Designing a minibinder against a Winogradskyella DUF4382 protein

The target was a DUF4382 domain-containing protein from Winogradskyella.

Target sequence: MKHLDLVKLFTFAFVIFLGTTSCSQDELSNGELSGVTVSLKTTSSDANDVFLEIDDVQVRISDDVDSLSSWVSLKTINSGTHNVSDLNDDLELMLVDQFEMASTYIYEIRLVLGDNNFLNINETLVSLDIEGAGSKTPSNLVETEFTANSVYNVVINLDLDQSISYNESEGMMTFNPRLYTEIRQIEY

Starting binder: SKFMRNLARLIRALAFIPQKFIDDVRNADPGDFERLRAIYEQFVRDYEGKLEQLRDLFEAYAASQ

Co-folded model of the target and the binder:
């Protein structure tokens, strides 16, 4: 009976080892990756400084909008509070720098905003409160396939003029983000 | 409640203003004393303004009890 127990033990260990090795080797392929760069620019008609806390950039890779597992972080660089009022075609804020991800269909892209948002008006710093359900994660449907061995440049445009308003009933400035997203494939 | 929202707003501003001051000093030329003085004066204005609003918030809340 000792030899049968030993054979069962080695067989069980061998199966576990093969399973992990085979799974690991079959799932790794450099030819199945795409690269993503994301930057932010803004549109503003006035000279007031706007400070926004940007925590993350995420994409939805599944049709299930309600699942947390549908959203994938693009590993944002430069997270934190930024003066976004000077961003334009000549000066963009890089949020994601050539992040490698599995080639897949992208349904939606979103910014994840924090609570530390401010506007400088008449030499006075005032708070911007994010208004409305879901406004801390403003998004665009992009419905674009990221193909393997390609790089995509994503530019998120934030319209500050349409996003910032005065709430007279609360006596405060509010932020309701209005964005659109442009995606371009980089050809090699 | 309105009190709690206003309190949270003021606390976030009071935490941000020192960081903005540090960043502004960091980005200024060390020999530009007029710019550095302007940065300091803006910081004092912002910070004292928010402390004053915080005091007023608590006084209004106390009066409403």
């Amino acid at each position: 009976m000792k030899h049968l127990d030993l054979v069962k033990l080695f067989t069980f260990a061998f199966v576990i080892f093969l399973g992990t090795t085979s799974c690991s080797q079959d799932e790794l392929s450099n030819g199945e990756l795409s690269g993503v760069t994301v930057s932010l620019k803004t549109t503003s008609s006035d000279a007031n400084d706007v400070f926004l806390e940007i925590d993350d950039v995420q994409v939805r890779i599944s049709d299930d909008v309600d699942s947390l597992s549908s959203w994938v972080s693009l590993k944002t660089i430069n997270s934190g509070t930024h003066n976004v009022s000077d961003l334009n075609d000549d000066l963009e804020l890089m949020l994601v720098d050539q992040f490698e991800m599995a080639s897949t269909y992208i349904y939606e892209i979103r910014l994840v905003l924090g609570d530390n948002n401010f506007l400088n008006i008449n030499e006075t710093l005032v708070s911007l409160d994010i208004e409305g359900a879901g406004s801390k994660t403003p998004s665009n449907l992009v419905e674009t396939e990221f193909t393997a061995n390609s790089v995509y440049n994503v530019v998120i445009n934030l319209d500050l003029d349409q996003s910032i308003s005065y709430n007279e009933s609360e006596g405060m400035m509010t932020f309701n983000p209005r964005l659109y997203t442009e995606i371009r494939q980089i050809e090699y | 409640s309105k009190f709690m929202r206003n309190l949270a707003r003021l606390i976030r501003a009071l935490a941000f203003i020192p960081q903005k001051f540090i960043d502004d000093v960091r980005n200024a030329d060390p020999g530009d004393f007029e710019r550095l003085r302007a940065i300091y004066e803006q910081f004092v204005r912002d910070y004292e303004g928010k402390l004053e609003q915080l005091r007023d918030l608590f006084e209004a809340y106390a009066a409403s009890q």

All structures and binding effects described here were computed, not measured.

The first mutant combined K2R and F16L, and computed binding went down sharply from the starting design, the initial reference. The binder's K2 had no lasting contact, but F16, on its first helix, lay against the target's F51, T81, F118 and L125. Leucine may be too small to cover that largely hydrophobic patch, though the mutant had no reliable pose to inspect.

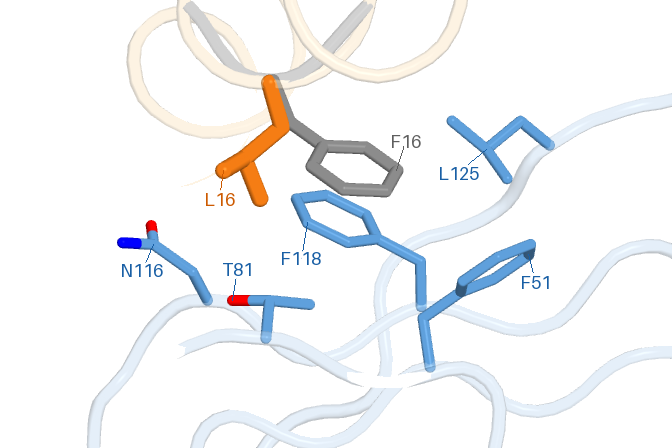
F16L overlaid on the reference pose near target F51, T81, F118 and L125, with the old side chain gray, the new one orange and target residues blue. Only one of the repeated predictions is pictured each time, with dashes for its possible hydrogen bonds; some don't hold up in repeat predictions, and the text doesn't count them.

R12W with A13T was expected to be a much weaker binder. In the reference, R12 rested against the target's D115 and A13 grazed its F118. Bulky tryptophan may suit an acidic loop poorly, and threonine is less comfortable in a helix than alanine, but no dependable pose emerged.

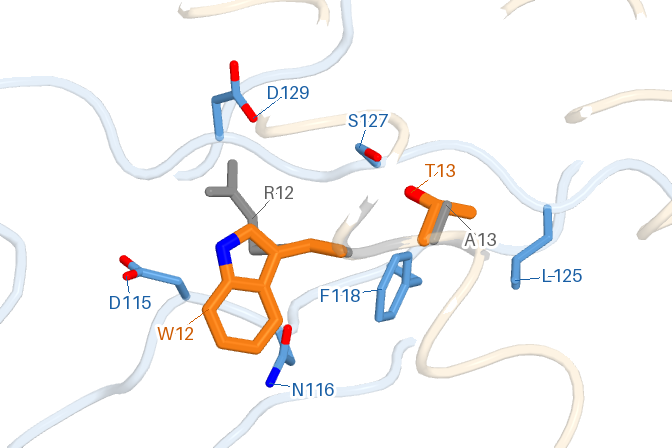
R12W and A13T overlaid on the reference pose near target D115, N116 and F118.

Q19R with F33P left computed binding about level. Neither position, one on each binder helix, made steady contact with the target before or after. The starting design remained the reference.

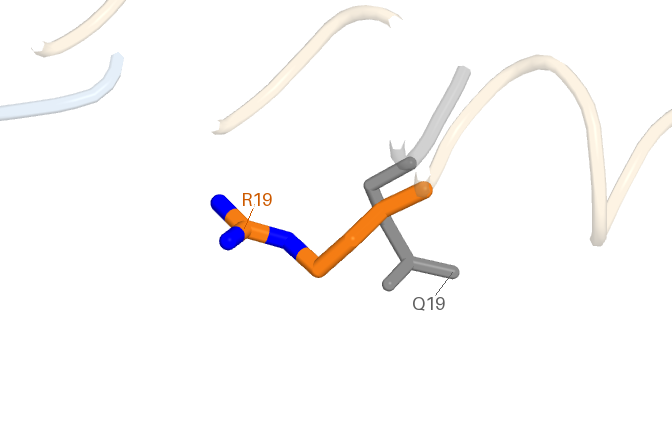
Q19R, with no target residue close enough to draw.

D46W and K50F, both on the second helix, were predicted to stabilize the complex greatly. D46 had only brushed the target's E123 and L125, whereas W46 lay against F51, N120, T124 and L125 and hydrogen-bonded to N120. Tryptophan offers both a broad nonpolar face and an NH donor, which plausibly suited this mixed surface. F50 gave up the lysine's hydrogen bond to the target's L125 backbone and found no steady partner. The pose also shifted: the binder's R9 gained a backbone hydrogen bond with target S127 and packing with D129, and R12 reached target F118. This mutant became the reference.

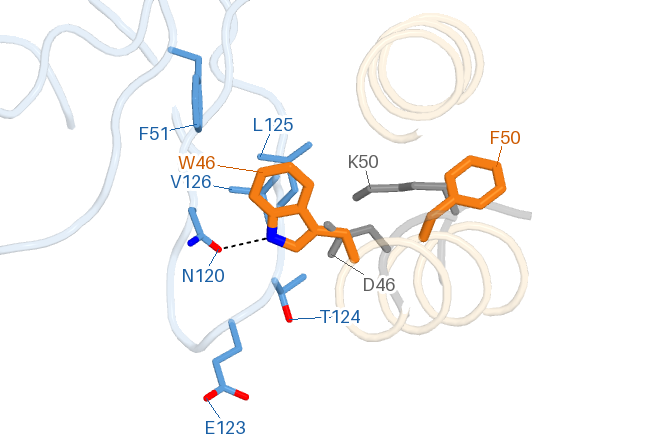
D46W and K50F near target F51, N120, T124 and L125.

F33P with L57N outperformed that reference in silico and replaced it. Neither position held a steady target contact before or after. Elsewhere, the binder's K2 gained a hydrogen bond to the target's E170 backbone, while R12 lost target F118. The contacts did not clearly explain the gain.

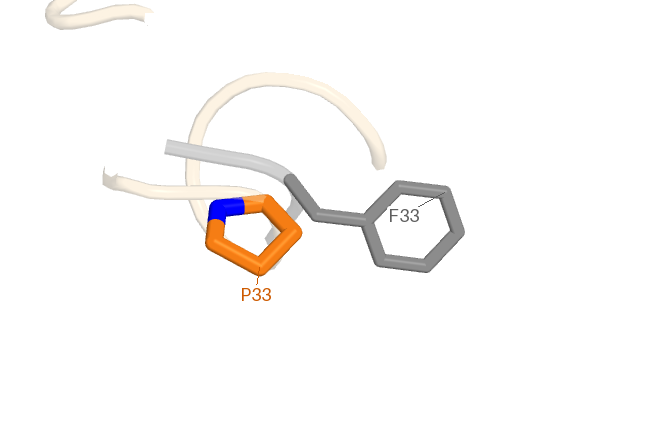
F33P, with no target residue close enough to draw.

R9G with R12V was expected to reduce affinity severely, and yielded no trustworthy pose. R9 had lain along the target's S127, D129 and M172, forming a salt bridge with D129, and R12 had hydrogen-bonded to its D115 backbone. Neither new side chain can supply such polar bonds, and glycine may also have loosened the helix.

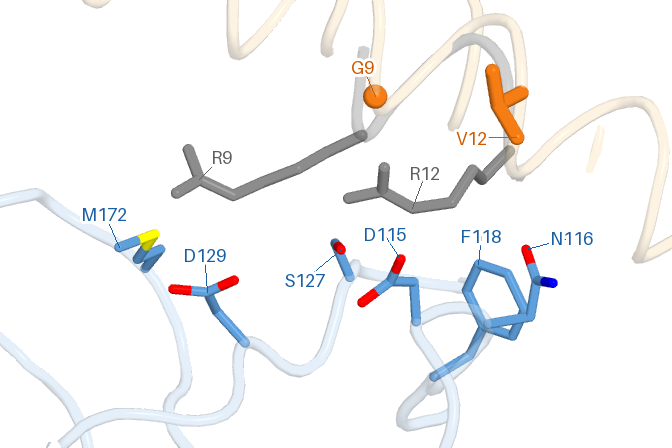
R9G and R12V overlaid on the reference pose near target D115, S127, D129 and M172.

With A13M and Q19R, computed binding went up. A13 had reached only the target's F118, but the long, flexible methionine extended to L125, V126 and S127 as well. R19 stayed clear of the target, and the binder's R5 lost a salt bridge with target E170. Fuller hydrophobic packing at position 13 was the likelier cause of the gain, and both substitutions entered the reference.

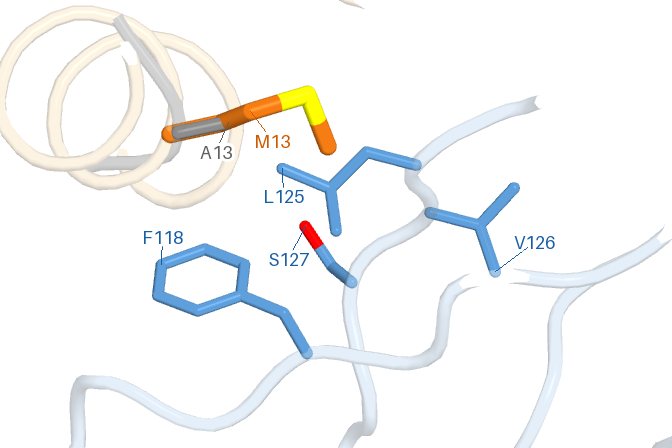
A13M beside target F118, L125, V126 and S127.

M13L with W46D underperformed in silico. L13 kept the target's F118 and L125 but lost V126 and S127. D46 retained only L125, giving up F51 and the hydrogen bond to N120. The binder's K2 and I17 also lost their contacts, though R9 gained a backbone hydrogen bond with target S127. Replacing the large ring with a small, charged group probably cost the most.

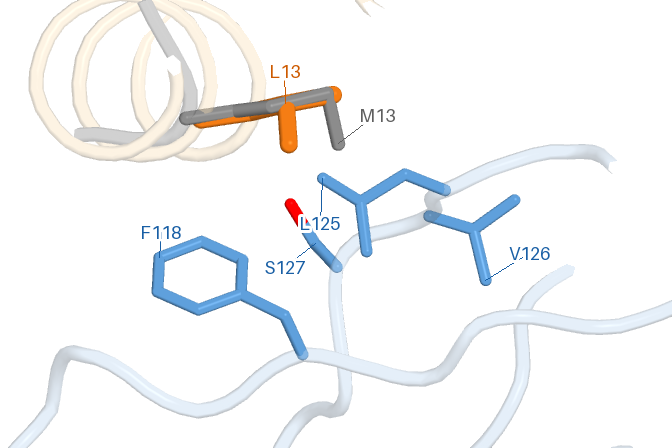
M13L beside target F118, L125, V126 and S127.

R5A with R12N made little difference to predicted affinity, so the reference stood. R5 had only skimmed the target's E170, and A5 held no contact. N12 lost the arginine's hydrogen bond to the target's D115 backbone and sat lightly against D115, N116 and F118. Arginine was apparently not essential at position 12.

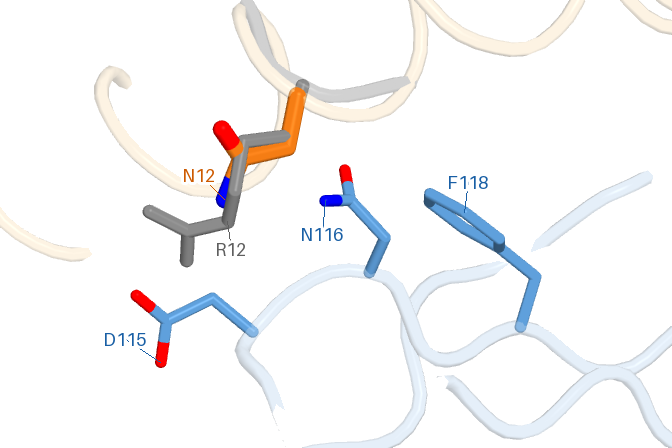
R12N beside target D115, N116 and F118.

M13L paired with P18F performed about as well as the reference in silico and was not kept. L13 covered the target's F118, L125 and V126, missing only S127, while position 18 stayed out of contact. The binder's R12 lost its hydrogen bond to target D115. Leucine seemed an adequate substitute, pointing to W46D as the cause of the earlier drop.

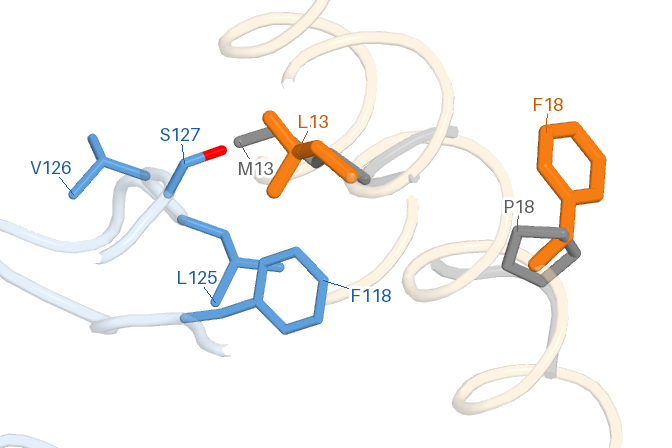
M13L and P18F, with target F118, L125, V126 and S127.

F16Y with Q53L was predicted to destabilize the complex. Y16 still met the target's F51, T81 and F118 but no longer L125. On the second helix, L53 could not make the glutamine's hydrogen bond to the target's L125 backbone, and the binder's K2 also lost its bond to target E170. Either the added hydroxyl in a nonpolar patch or the missing hydrogen bonds could have been responsible.

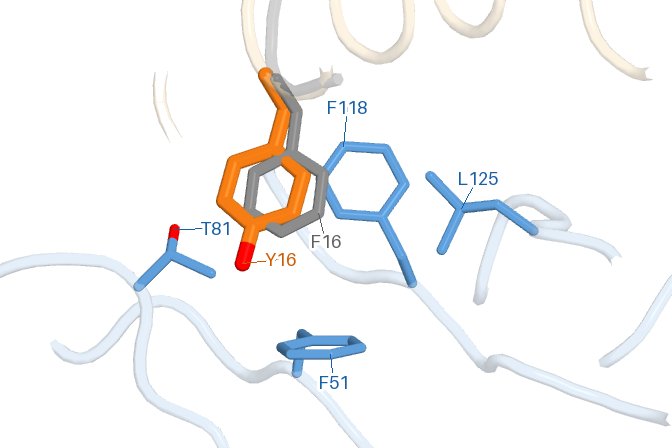
F16Y beside target F51, T81, F118 and L125.

For R12Q with K20A, computed binding fell steeply. Q12 kept the target's N116 but lost D115, and A20 no longer reached the target's F51, against which the lysine had rested. Since N12 had been tolerated, suspicion fell on K20A or the combination, though neither substitution was tested alone.

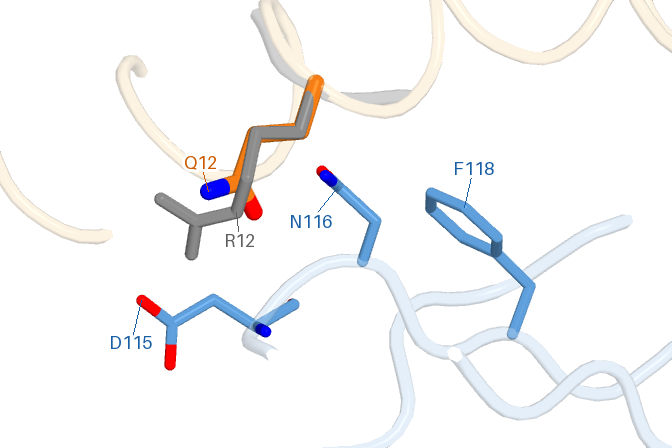
R12Q beside target D115, N116 and F118.

K20W with R45Q underperformed badly in silico and could not be placed reliably on the target. R45, on the second helix, had packed and formed a salt bridge with the target's E123, a charge pairing that neutral glutamine cannot make. Tryptophan may also have crowded the space beside target F51.

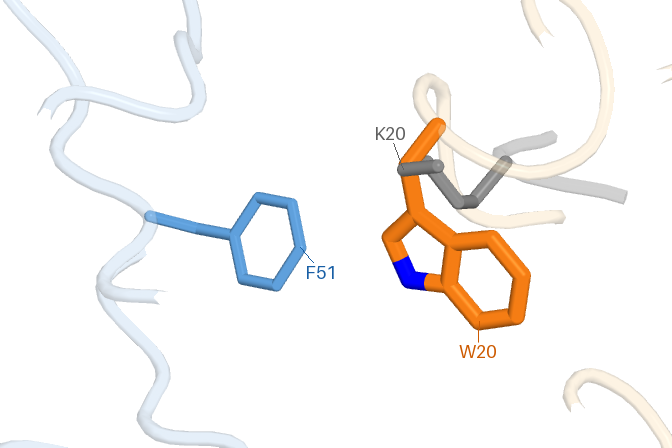
K20W overlaid on the reference pose beside target F51.

M13L with K20N was expected to bind about as well as the reference, which stayed in place. L13 again covered the target's F118, L125 and V126, while N20 only grazed F51. The binder's R9 gained a backbone hydrogen bond with target S127, and K2 lost its bond to target E170. Close packing at position 20 thus seemed dispensable, leaving the steep fall with R12Q and K20A poorly explained.

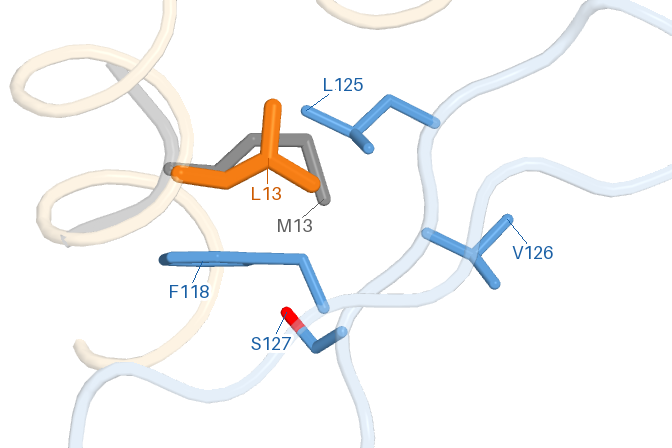
M13L beside target F118, L125, V126 and S127.

R9F with W46D was predicted to destabilize the complex greatly, with no credible pose. Phenylalanine cannot form a salt bridge with the target's D129, and aspartate lacks the ring that had spanned its F51, N120 and L125. The drop exceeded that of the other W46D mutant, suggesting that R9 mattered too.

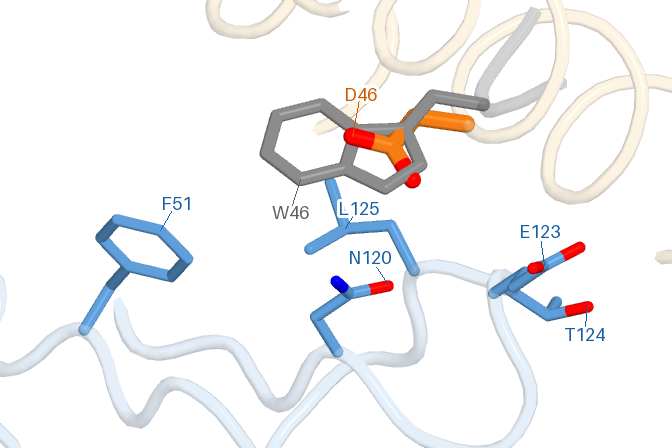
W46D overlaid on the reference pose near target F51, N120 and L125.

F16L with K20F was expected to be a far weaker binder. The pose shifted, L16 kept only a faint contact with the target's L125, and F20 did not engage its F51. The binder's I17 also lost target L125, and R12 its hydrogen bond to target D115. Both mutants carrying F16L fared poorly, consistent with a need for the aromatic ring.

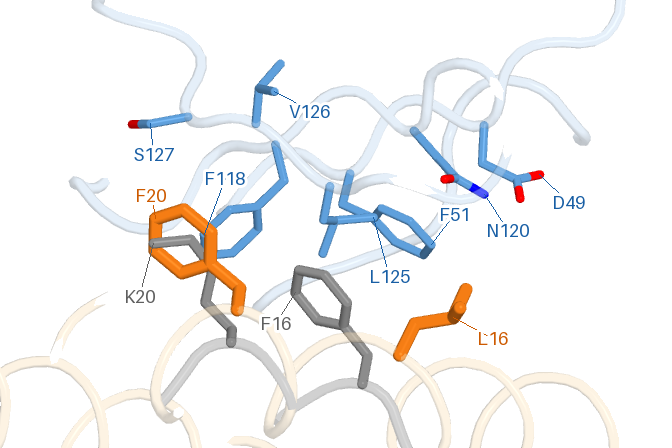
F16L and K20F, with the old binder overlaid on the new pose near target F51, F118 and L125.

K20R with R45L sent computed binding far down and gave no reliable pose. Position 20, beside the target's F51, kept its positive charge, but leucine could not pair with the target's E123. Both mutants lacking R45 suffered heavily, which implicated that salt bridge, although both also changed K20.

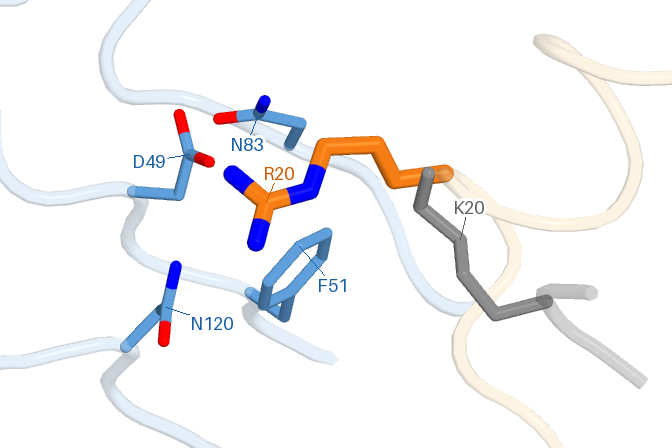
K20R overlaid on the reference pose near target D49, F51, N83 and N120.

The best design overall carried A13M, Q19R, F33P, D46W, K50F and L57N. It was expected to be a much stronger binder than the start, and its interface was predicted with confidence.

Final binder: SKFMRNLARLIRMLAFIPRKFIDDVRNADPGDPERLRAIYEQFVRWYEGFLEQLRDNFEAYAASQ

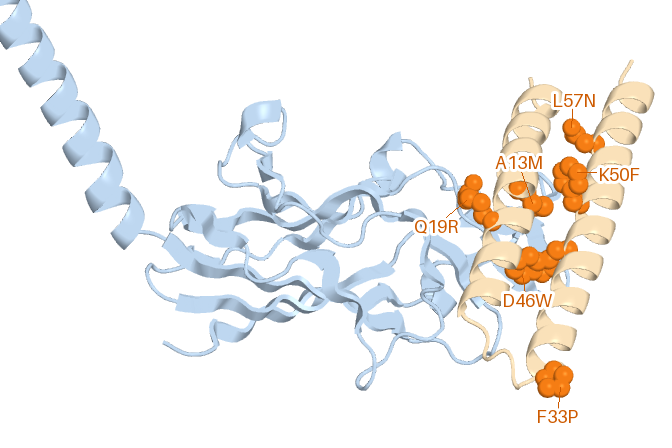
The final complex, with the target pale blue, the binder pale orange and side chains that differ from the start as orange spheres.

For this target, the predictions favor a binder that covers the hydrophobic surface around its F51, F118 and L125. That means phenylalanine at binder position 16, methionine or leucine at 13, and tryptophan at 46, where it can also hydrogen-bond to target N120, with the binder's I17 adding contact to L125. Around that core, they favor arginines at 9 and 45 to pair with the target's D129 and E123, and glutamine at 53 to bond with its L125 backbone. Positions 12 and 20 accepted asparagine, but every other replacement there came in a mutant with much weaker computed binding, so arginine and lysine, respectively, are the safer choices.

The predictions argue against leucine or tyrosine at 16, aspartate at 46, and uncharged residues at 9 or 45. Because every mutant carried a pair of substitutions, these preferences for single positions remain inferences.